# Fitting a nanobody to an acidic face of a Dabb family protein

An acidic surface poses a chemical problem for any binder. Its carboxylates are well solvated, and covering them costs energy unless hydrogen bonds or positive charges replace the lost water. The site studied here, on a Dabb family protein from Propionibacteriales, mixed such groups with nonpolar side chains across helix and strand.

Target sequence: MSMLAGPRVRHTVVFALRHPAGSAEEASFLEALATLAEIDGVEELQVAREVSPKNEYTHAVAMEFADEQAYRTYDADPRHQGFVTERWDAEVSAFLEVDTVALEG

Starting nanobody: EVQLVESGGGLVQAGESLRLSCAASGSTFEIKNMGWYRQPPGKQREGVAAITDGDDEYYAESVKGRFAISKANAKNTVYLQMNSLRPEDTAVYYCKVRTRSALYWGQGTQVTVSS

Here is the predicted structure of the unmutated complex.
């Protein structure tokens, strides 16, 4: 698939929340984050707990896009931008974004 | 690190305009997103507008058609043109910059719209 249409993009963000673990506010944030899967072009969205003792992040979100154009379309989508401005920017205390394409060879 | 300097706030009457500016300095080559937030009296901070490094713009529904975000890439400066101001636009306005690994906030500038 990726060899025919250009490289597939995997977008991953590890993050921590200002909300206490187990709080209603944490659950609400994670539910809203999961709705990004409804945006056209988003594939394989997964929200997960970060469990490594070697960092301070508590969660991860990962999703994939067929190519860079699909990723840029998602980035500009009003539902994504609305989530960023209304939830992410207020509620996330730390994060690291890692965007990757497969190494071929 | 990124440092933010905001300007342009003040007191105006309903229907008038203001233009906010926010200049970013420091490690600015990592900036992916710039935007404006506001905190009305007694309420939580809310997003107003954002612009990506690809020049895509987002606006809160309450300001669409009245506010316009823009940037000057050579100056690492984001602007918010606020037209047709209403008393409910009264708030402290904050500049926000996002990199791949951090959010940076300005100290805020007061905008007061009298009826």
């Amino acid at each position: 698939m990726s060899m025919l249409a250009g490289p597939r993009v995997r977008h991953t963000v590890v993050f921590a929340l200002r909300h206490p673990a187990g709080s209603a506010e944490e659950a609400s944030f994670l539910e809203a984050l999961a709705t990004l899967a409804e945006i056209d072009g988003v594939e394989e969205l997964q929200v997960a707990r970060e469990v490594s003792p070697k960092n301070e992040y508590t969660h991860a979100v990962a999703m994939e896009f067929a190519d860079e154009q699909a990723y840029r379309t998602y980035d500009a989508d009003p539902r994504h931008q609305g989530f960023v401005t209304e939830r992410w920017d207020a509620e996330v205390s730390a994060f690291l974004e890692v965007d990757t394409v497969a190494l071929e060879g | 690190e990124v440092q933010l300097v905001e300007s342009g706030g003040g007191l105006v009457q309903a229907g008038e305009s203001l233009r906010l500016s926010c200049a970013a300095s420091g490690s600015t080559f990592e900036i992916k997103n710039m935007g404006w937030y506001r905190q009305p009296p007694g309420k939580q901070r809310e997003g107003v507008a954002a612009i990506t490094d690809g020049d895509d713009e987002y606006y809160a529904e309450s300001v669409k058609g009245r506010f316009a975000i823009s940037k000057a890439n050579a100056k690492n400066t984001v602007y918010l043109q606020m037209n047709s101001l209403r008393p409910e636009d009264t708030a402290v306005y904050y500049c926000k910059v996002r990199t791949r690994s951090a959010l940076y906030w300005g100290q805020g500038t007061q905008v007061t719209v009298s009826s």

Nothing was measured: all structures were predicted, and all outcomes were inferred from them. Numbering runs sequentially along each chain and follows no antibody scheme. Swapped residues always belong to the binder, and the partners they touch to the target.

At the start, the binder's CDR2 loop lay against the target's helical surface, while CDR1 and CDR3 reached the strand carrying Phe95 and Glu97. Each variant was built on the running best and compared with it.

## CDR2 on the helical surface, CDR3 on the strand

The first variant combined Gly54Ser and Asp56Gly in CDR2. Gly54 had no steady partner, and Asp56 rested on Ala76. What the pair did, basically, was boost predicted binding by a large margin, and it became the running best. Ser54 hydrogen-bonded to Asp75, as did the binder's Thr52, while Gly56 only grazed Ala76. Adding a hydroxyl and removing a negative charge near an acidic target could both have helped, though their effects were not separated.

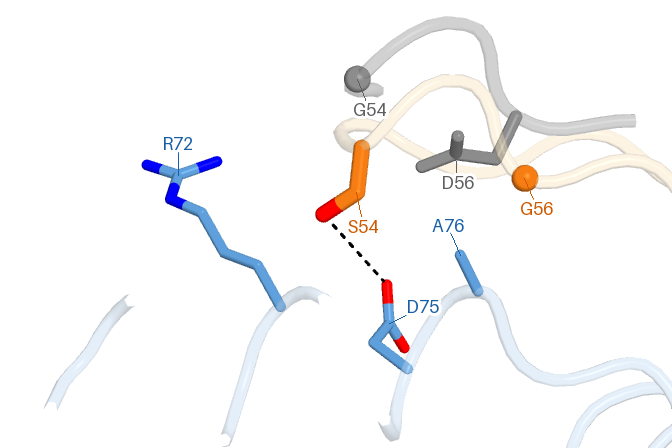
Gly54Ser and Asp56Gly beside target Arg72, Asp75 and Ala76, with old side chains gray, new ones orange and target residues blue. Dashes in these pictures mark polar contacts in a single prediction; the text counts only contacts that most of the models share.

Arg98Ile, Thr99Ala and Arg100Ser came together in CDR3. Arg98 lay on Phe95, Thr99 brushed it, and Arg100 hydrogen-bonded to the backbone of Glu97. Once these swaps were in the sequence, predicted affinity was much lower. No reliable pose emerged. Removing two positive charges near an acidic strand was a plausible cause, but no single swap could be blamed.

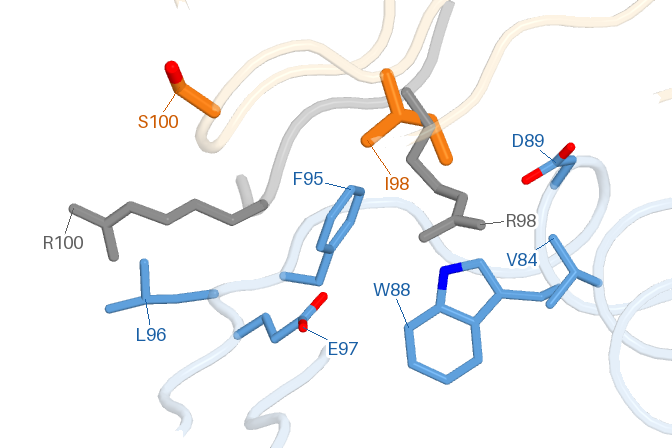
Arg98Ile and Arg100Ser laid onto the earlier design's pose, near target Asp89, Phe95 and Glu97.

Ser54Phe replaced the hydroxyl that bonded to Asp75 with an aromatic ring. With this swap, modelled binding stayed about level, and the running best kept its serine. Phe54 packed against Tyr71, Arg72 and Asp75 and bonded to Asp75 through its backbone. Elsewhere, the binder's Lys32 lost a salt bridge to target Asp99, its Asn33 and Tyr37 lost hydrogen bonds, and its Asp53 drew near target acids. The gains and losses apparently cancelled.

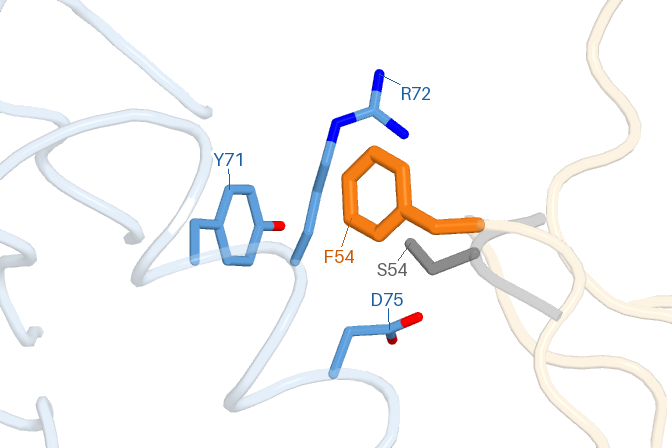
Ser54Phe with target Tyr71, Arg72 and Asp75.

Thr52Lys changed a residue that hydrogen-bonded to Asp75 and nestled against both Asp75 and Gln81. The model suggested that it severely hindered recognition of the target, and offered no trustworthy pose. Lysine complements aspartate in charge, but its long chain probably did not fit where threonine had sat.

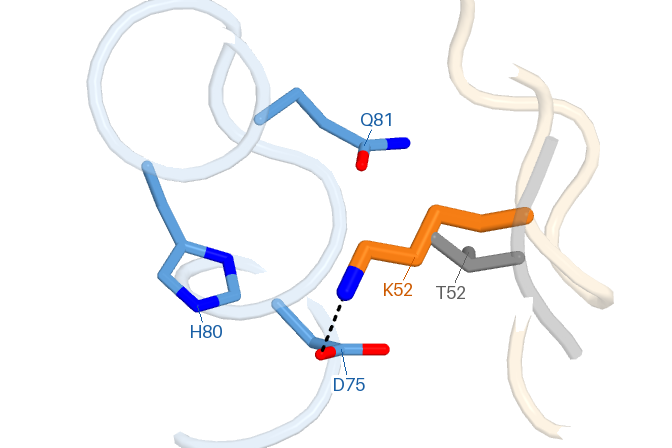
Thr52Lys with target Asp75, His80 and Gln81.

Leu103Ile rearranged the branching of a CDR3 side chain that leaned on Asp89. The variant showed essentially unchanged binding in the prediction and was set aside. Ile103 touched Phe95 as well as Asp89, while the binder's Asp53 came close to the like-charged target Asp75. The two isomers seemed to serve equally well.

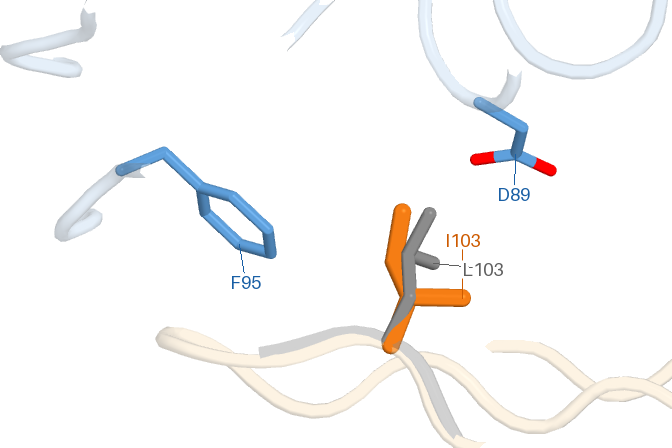
Leu103Ile with target Asp89 and Phe95.

## Target Asp75 and the patch around Phe95

Thr52Ser removed a methyl group from the residue lying against Asp75 and Gln81. It yielded a binder predicted to grip the target more firmly, which became the running best. Ser52 kept the hydrogen bond to Asp75 but gave up the packing. In CDR3, Arg98 gained contact with target Val84, and Arg100 with target Glu97. The smaller side chain may have let the whole binder settle more comfortably.

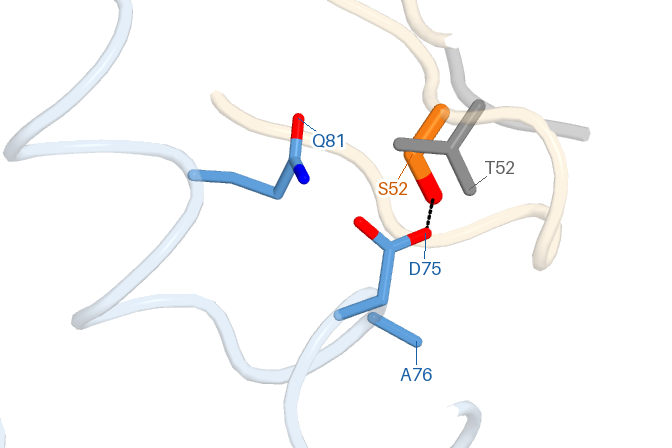
Thr52Ser with target Asp75, Ala76 and Gln81.

Ser52Arg was paired with Asp53Asn. Ser52 held Asp75 by a hydrogen bond, whereas Asp53 only skimmed Arg72 and Asp75. The pair sharply reduced predicted binding, leaving the pose uncertain. Both swaps made the binder less negative, so simple charge matching would have favored them. As with lysine, length at position 52 was the likelier problem, although Asp53Asn was not tested alone.

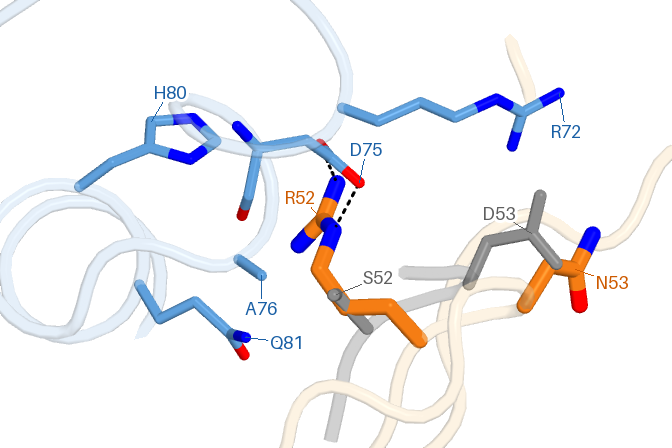
Ser52Arg and Asp53Asn with target Arg72, Asp75 and Gln81.

Leu103Ile was then tried on the Ser52 background, where leucine still rested on Asp89. With isoleucine in place, computed affinity was about the same, and leucine stayed. Ile103 again reached Phe95, but the binder's Arg98 lost touch with target Val84. An added contact at one position evidently did not guarantee a net gain.

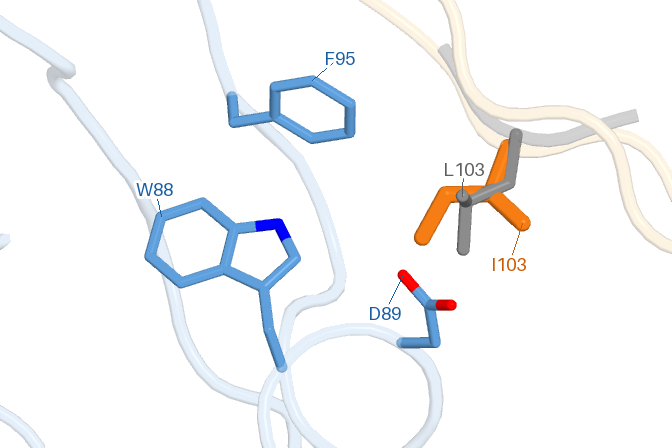
Leu103Ile with target Trp88, Asp89 and Phe95.

The next variant carried Ser52Tyr and Ser101Met. Ser52 was bonded to Asp75, and Ser101 lay at the fringe of Phe95 and Leu96. When both were enlarged, predicted binding went down steeply, and no convincing complex formed. Crowding at position 52 would fit the earlier results, but methionine could also have contributed.

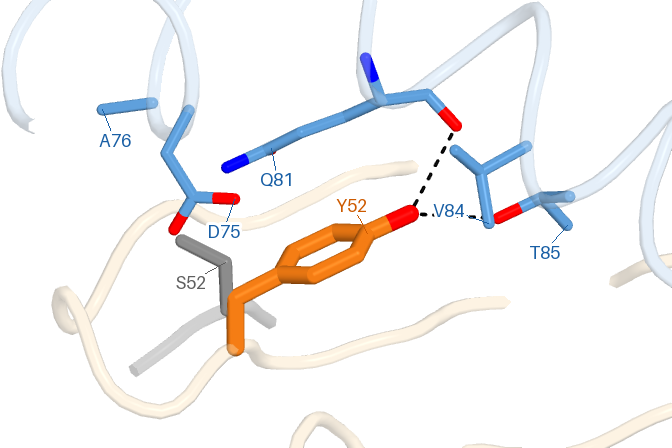
Ser52Tyr with target Asp75, Gln81 and Thr85.

Ser52Gly, Ser54Leu and Arg98Tyr were made together. Both serines hydrogen-bonded to Asp75, with Ser54 also lying against Arg72. Arg98 packed on Val84 and Phe95 and formed a salt bridge with Glu97. The model suggested that the trio greatly weakened recognition, and it could not place the binder with confidence. Stripping both hydroxyls from around Asp75 may have mattered, though the simultaneous change in CDR3 left that open.

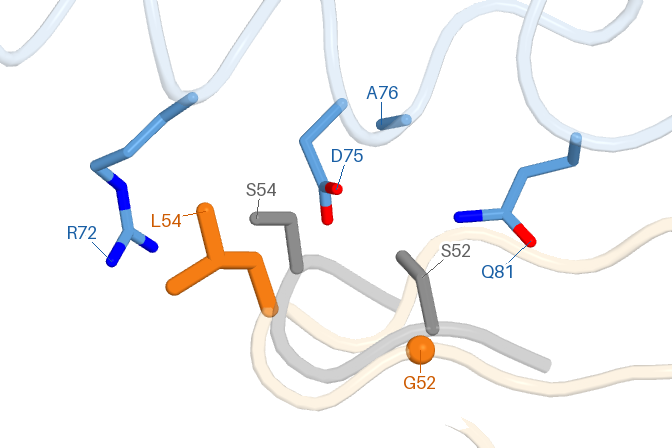
Ser52Gly and Ser54Leu with target Arg72, Asp75 and Gln81.

Ser54Gly and Leu103His altered the serine on Arg72 and Asp75 and the leucine on Asp89. This variant showed far poorer predicted binding. Gly54 made only glancing contact with Asp75 and Ala76. His103 packed against Asp89 and Phe95, and the binder's Arg98 left target Val84. Unlike phenylalanine, glycine offered no packing in exchange for the lost hydroxyl, which may explain the drop, but the more polar histidine could have shared the blame.

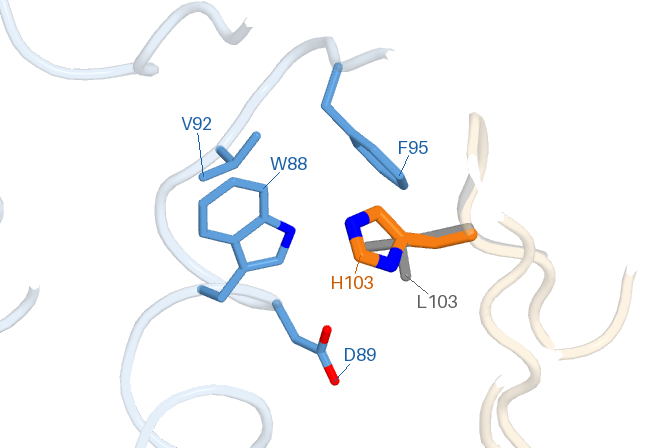
Leu103His with target Trp88, Asp89, Val92 and Phe95.

Ser52Tyr was next made alone, again replacing the serine bonded to Asp75. It yielded a binder expected to hold the target far less firmly, with no dependable pose. Tyrosine was therefore enough to cause a large predicted loss without Ser101Met. It still had a hydroxyl, but presumably on a ring too bulky for the space.

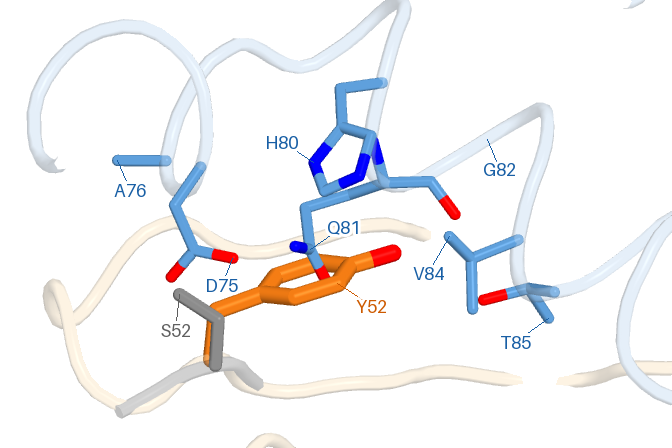
Ser52Tyr laid onto the earlier design's pose, near target Asp75, His80 and Gln81.

Ser52Asn, Glu57Gln and Arg98Ser spanned two loops. Ser52 bonded to Asp75, Glu57 grazed Ala76 and Pro78, and Arg98 engaged Val84, Phe95 and Glu97. Together they improved predicted binding, and all three passed into the running best. Asn52 hydrogen-bonded to both the side chain and the backbone of Asp75 and packed on Gln81. Gln57 remained peripheral, and Ser98 only brushed Asp89. The binder's Gly56 gained a backbone hydrogen bond to target Gln81, and its Leu103 reached target Phe95.

A compact amide plausibly suited position 52, and Glu57Gln removed a negative charge, but neither could be credited individually. The Arg98 salt bridge was dispensable in this combination.

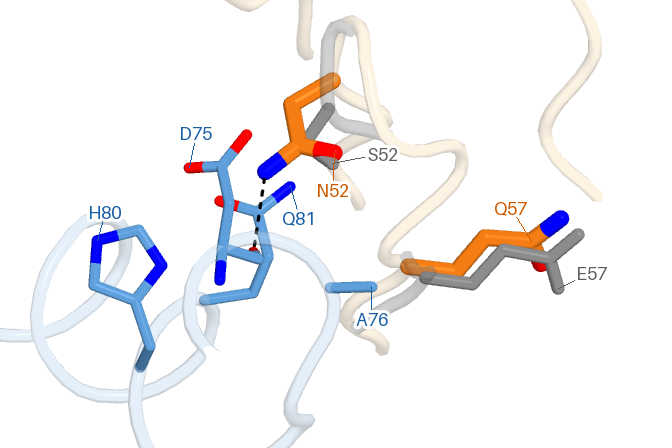
Ser52Asn and Glu57Gln with target Asp75, Ala76 and Gln81.

## Target Gln81 to Asp89 and the flanking contacts

Gly56Arg and Ala102Leu enlarged two small residues. Gly56 bonded through its backbone to Gln81, and Ala102 hardly met Phe95. Once both swaps were present, predicted affinity was far lower and the pose was unresolved. Glycine allows close approach and unusual backbone angles, either of which arginine might have spoiled. The effect of Leu102 remained unknown.

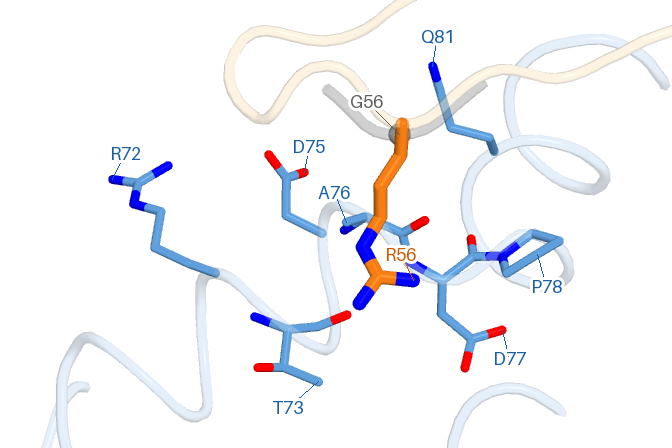
Gly56Arg laid onto the earlier design's pose, near target Ala76, Pro78 and Gln81.

Gly56Ser, Tyr58Arg and Leu103Met formed the next variant. Gly56 bonded to Gln81, and Leu103 covered Asp89 and Phe95. Tyr58 lay across Gln81, Gly82, Thr85 and Glu86 and hydrogen-bonded to Glu86. With these swaps, modelled binding fell markedly. Ser56 bonded to the backbone of Ala76 instead of Gln81. Arg58 made a salt bridge with Glu86 but no longer packed on it or on Thr85, and Met103 added Val92. The binder's Asn33 also lost its bond to target Gln81, and its Ser54 packed less on target Asp75. The new contacts apparently failed to repay the disturbance along the helix.

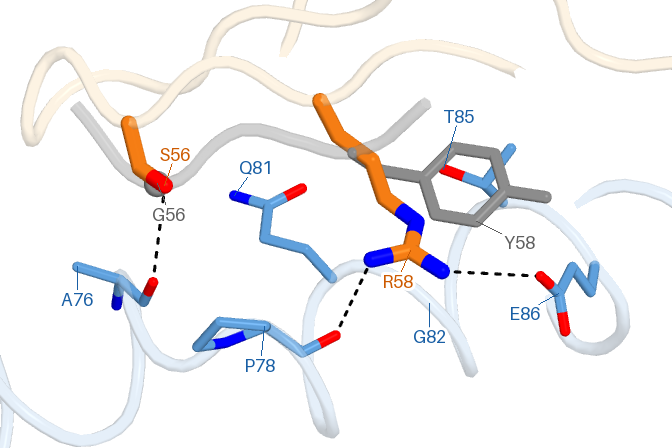
Gly56Ser and Tyr58Arg with target Ala76, Gln81, Thr85 and Glu86.

Tyr58Gln changed only the ring that spanned Gln81 to Glu86. The model suggested that it impaired recognition. Gln58 kept Gln81 and Gly82 but lost Thr85 and Glu86. The binder's Tyr37 also stopped packing on target Thr85, although its Asn52 gained a bond to target Gln81. A flexible amide probably could not match tyrosine's flat surface and far-reaching hydroxyl.

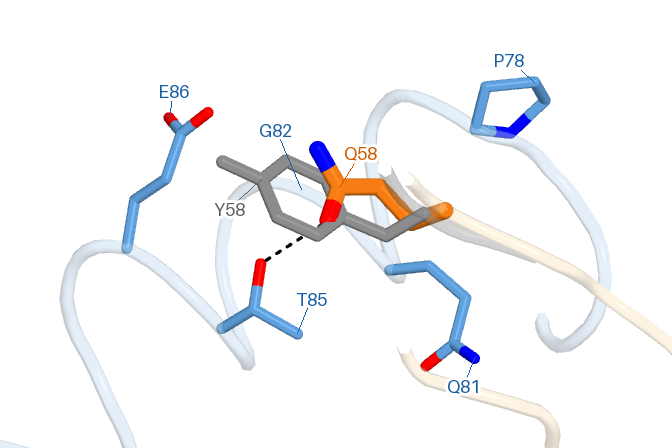
Tyr58Gln with target Gln81, Gly82, Thr85 and Glu86.

Ser54Tyr, Tyr58Phe and Ser98Asp came as a set. Ser54 sat against Arg72, Asp75 and Ala76, Tyr58 bonded to Glu86, and Ser98 lay just within reach of Asp89. The variant showed much weaker predicted binding and had no credible pose. It removed the hydroxyl serving Glu86 and put an acid near Asp89, and either could have hurt. Bulk at position 54 was a less obvious cause, since phenylalanine had been tolerated on an earlier background.

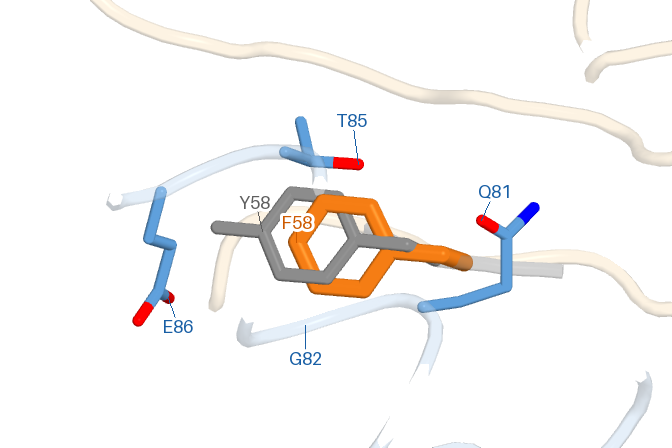
Tyr58Phe laid onto the earlier design's pose, near target Gln81, Gly82, Thr85 and Glu86.

Tyr58Trp, Ser98Arg and Leu103Ile changed the ring on the helix, the serine near Asp89 and the leucine on Asp89 and Phe95. They yielded a binder predicted to grip less firmly. Trp58 kept the packing but lacked the hydrogen bond to Glu86. Arg98 formed a salt bridge with Asp89 and touched Phe95, and Ile103 kept leucine's partners. The binder's Asp53 paired with target Arg72 but also neared target Asp75. Because Leu103Ile had been neutral before, the missing bond to Glu86 was a reasonable, if unproven, suspect.

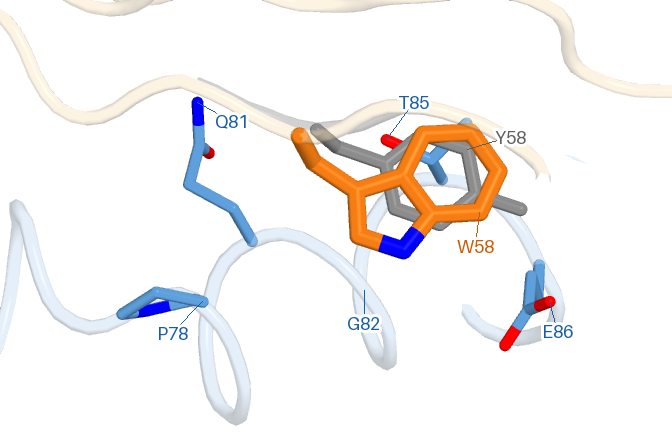
Tyr58Trp with target Gln81, Gly82, Thr85 and Glu86.

Gly56Ile and Leu103Tyr replaced the glycine bonded to Gln81 and the leucine on Asp89 and Phe95. What they did was cut predicted binding drastically, leaving no secure pose. Branched isoleucine may have distorted CDR2, or tyrosine may have crowded the Phe95 patch.

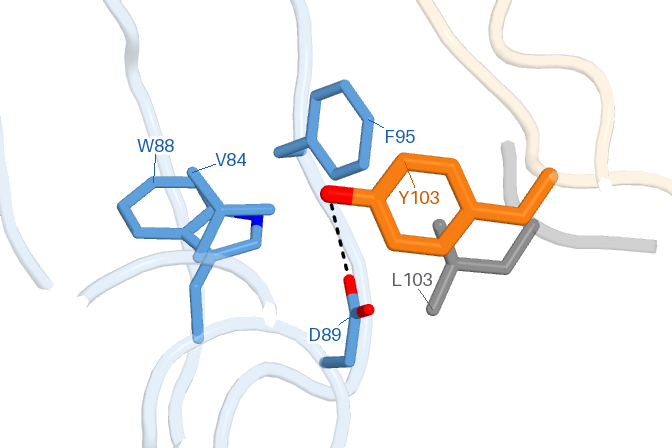
Leu103Tyr with target Val84, Trp88, Asp89 and Phe95.

## The interface as a whole

The best design overall carried Ser52Asn (reached through Thr52Ser), Gly54Ser, Asp56Gly, Glu57Gln and Arg98Ser. Its interface was confidently modelled, and it was predicted to bind far better than the starting nanobody.

Final sequence: EVQLVESGGGLVQAGESLRLSCAASGSTFEIKNMGWYRQPPGKQREGVAAINDSDGQYYAESVKGRFAISKANAKNTVYLQMNSLRPEDTAVYYCKVSTRSALYWGQGTQVTVSS

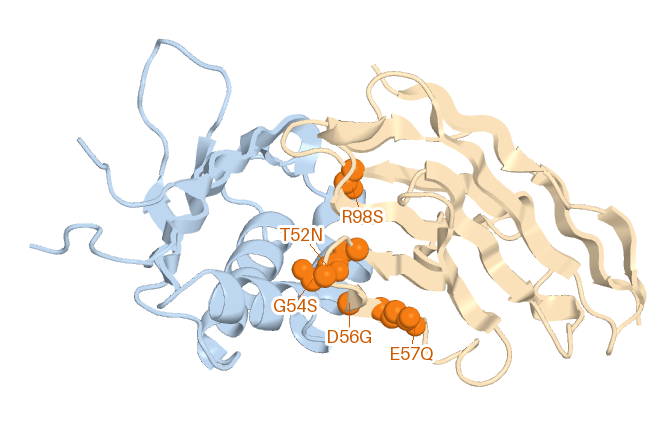
The whole final complex, with the target pale blue, the binder pale orange and side chains that differ from the start as orange spheres.

The predictions favored short polar side chains around target Asp75: asparagine or serine at binder position 52, and serine at 54, where phenylalanine brought no gain. They favored glycine at 56, with its backbone bonded to target Gln81, and tyrosine at 58, lying along the helix with its hydroxyl on target Glu86. A medium-sized aliphatic residue at 103 suited target Asp89 and Phe95.

Several unchanged binder residues completed the interface. Lys32 paired with target Glu97 and Asp99, Asn33 bonded to target Gln81, Tyr37 and Lys96 held target Asp89, and Arg100 met target Glu97 backbone to backbone.

The predictions argued most clearly against long or aromatic side chains at 52, even positive ones, and against giving up Tyr58. Every variant that replaced Gly56 also fared poorly, though always alongside other swaps. On this acidic face, the models favored well-placed hydrogen bonds and a close fit over simply adding positive charge.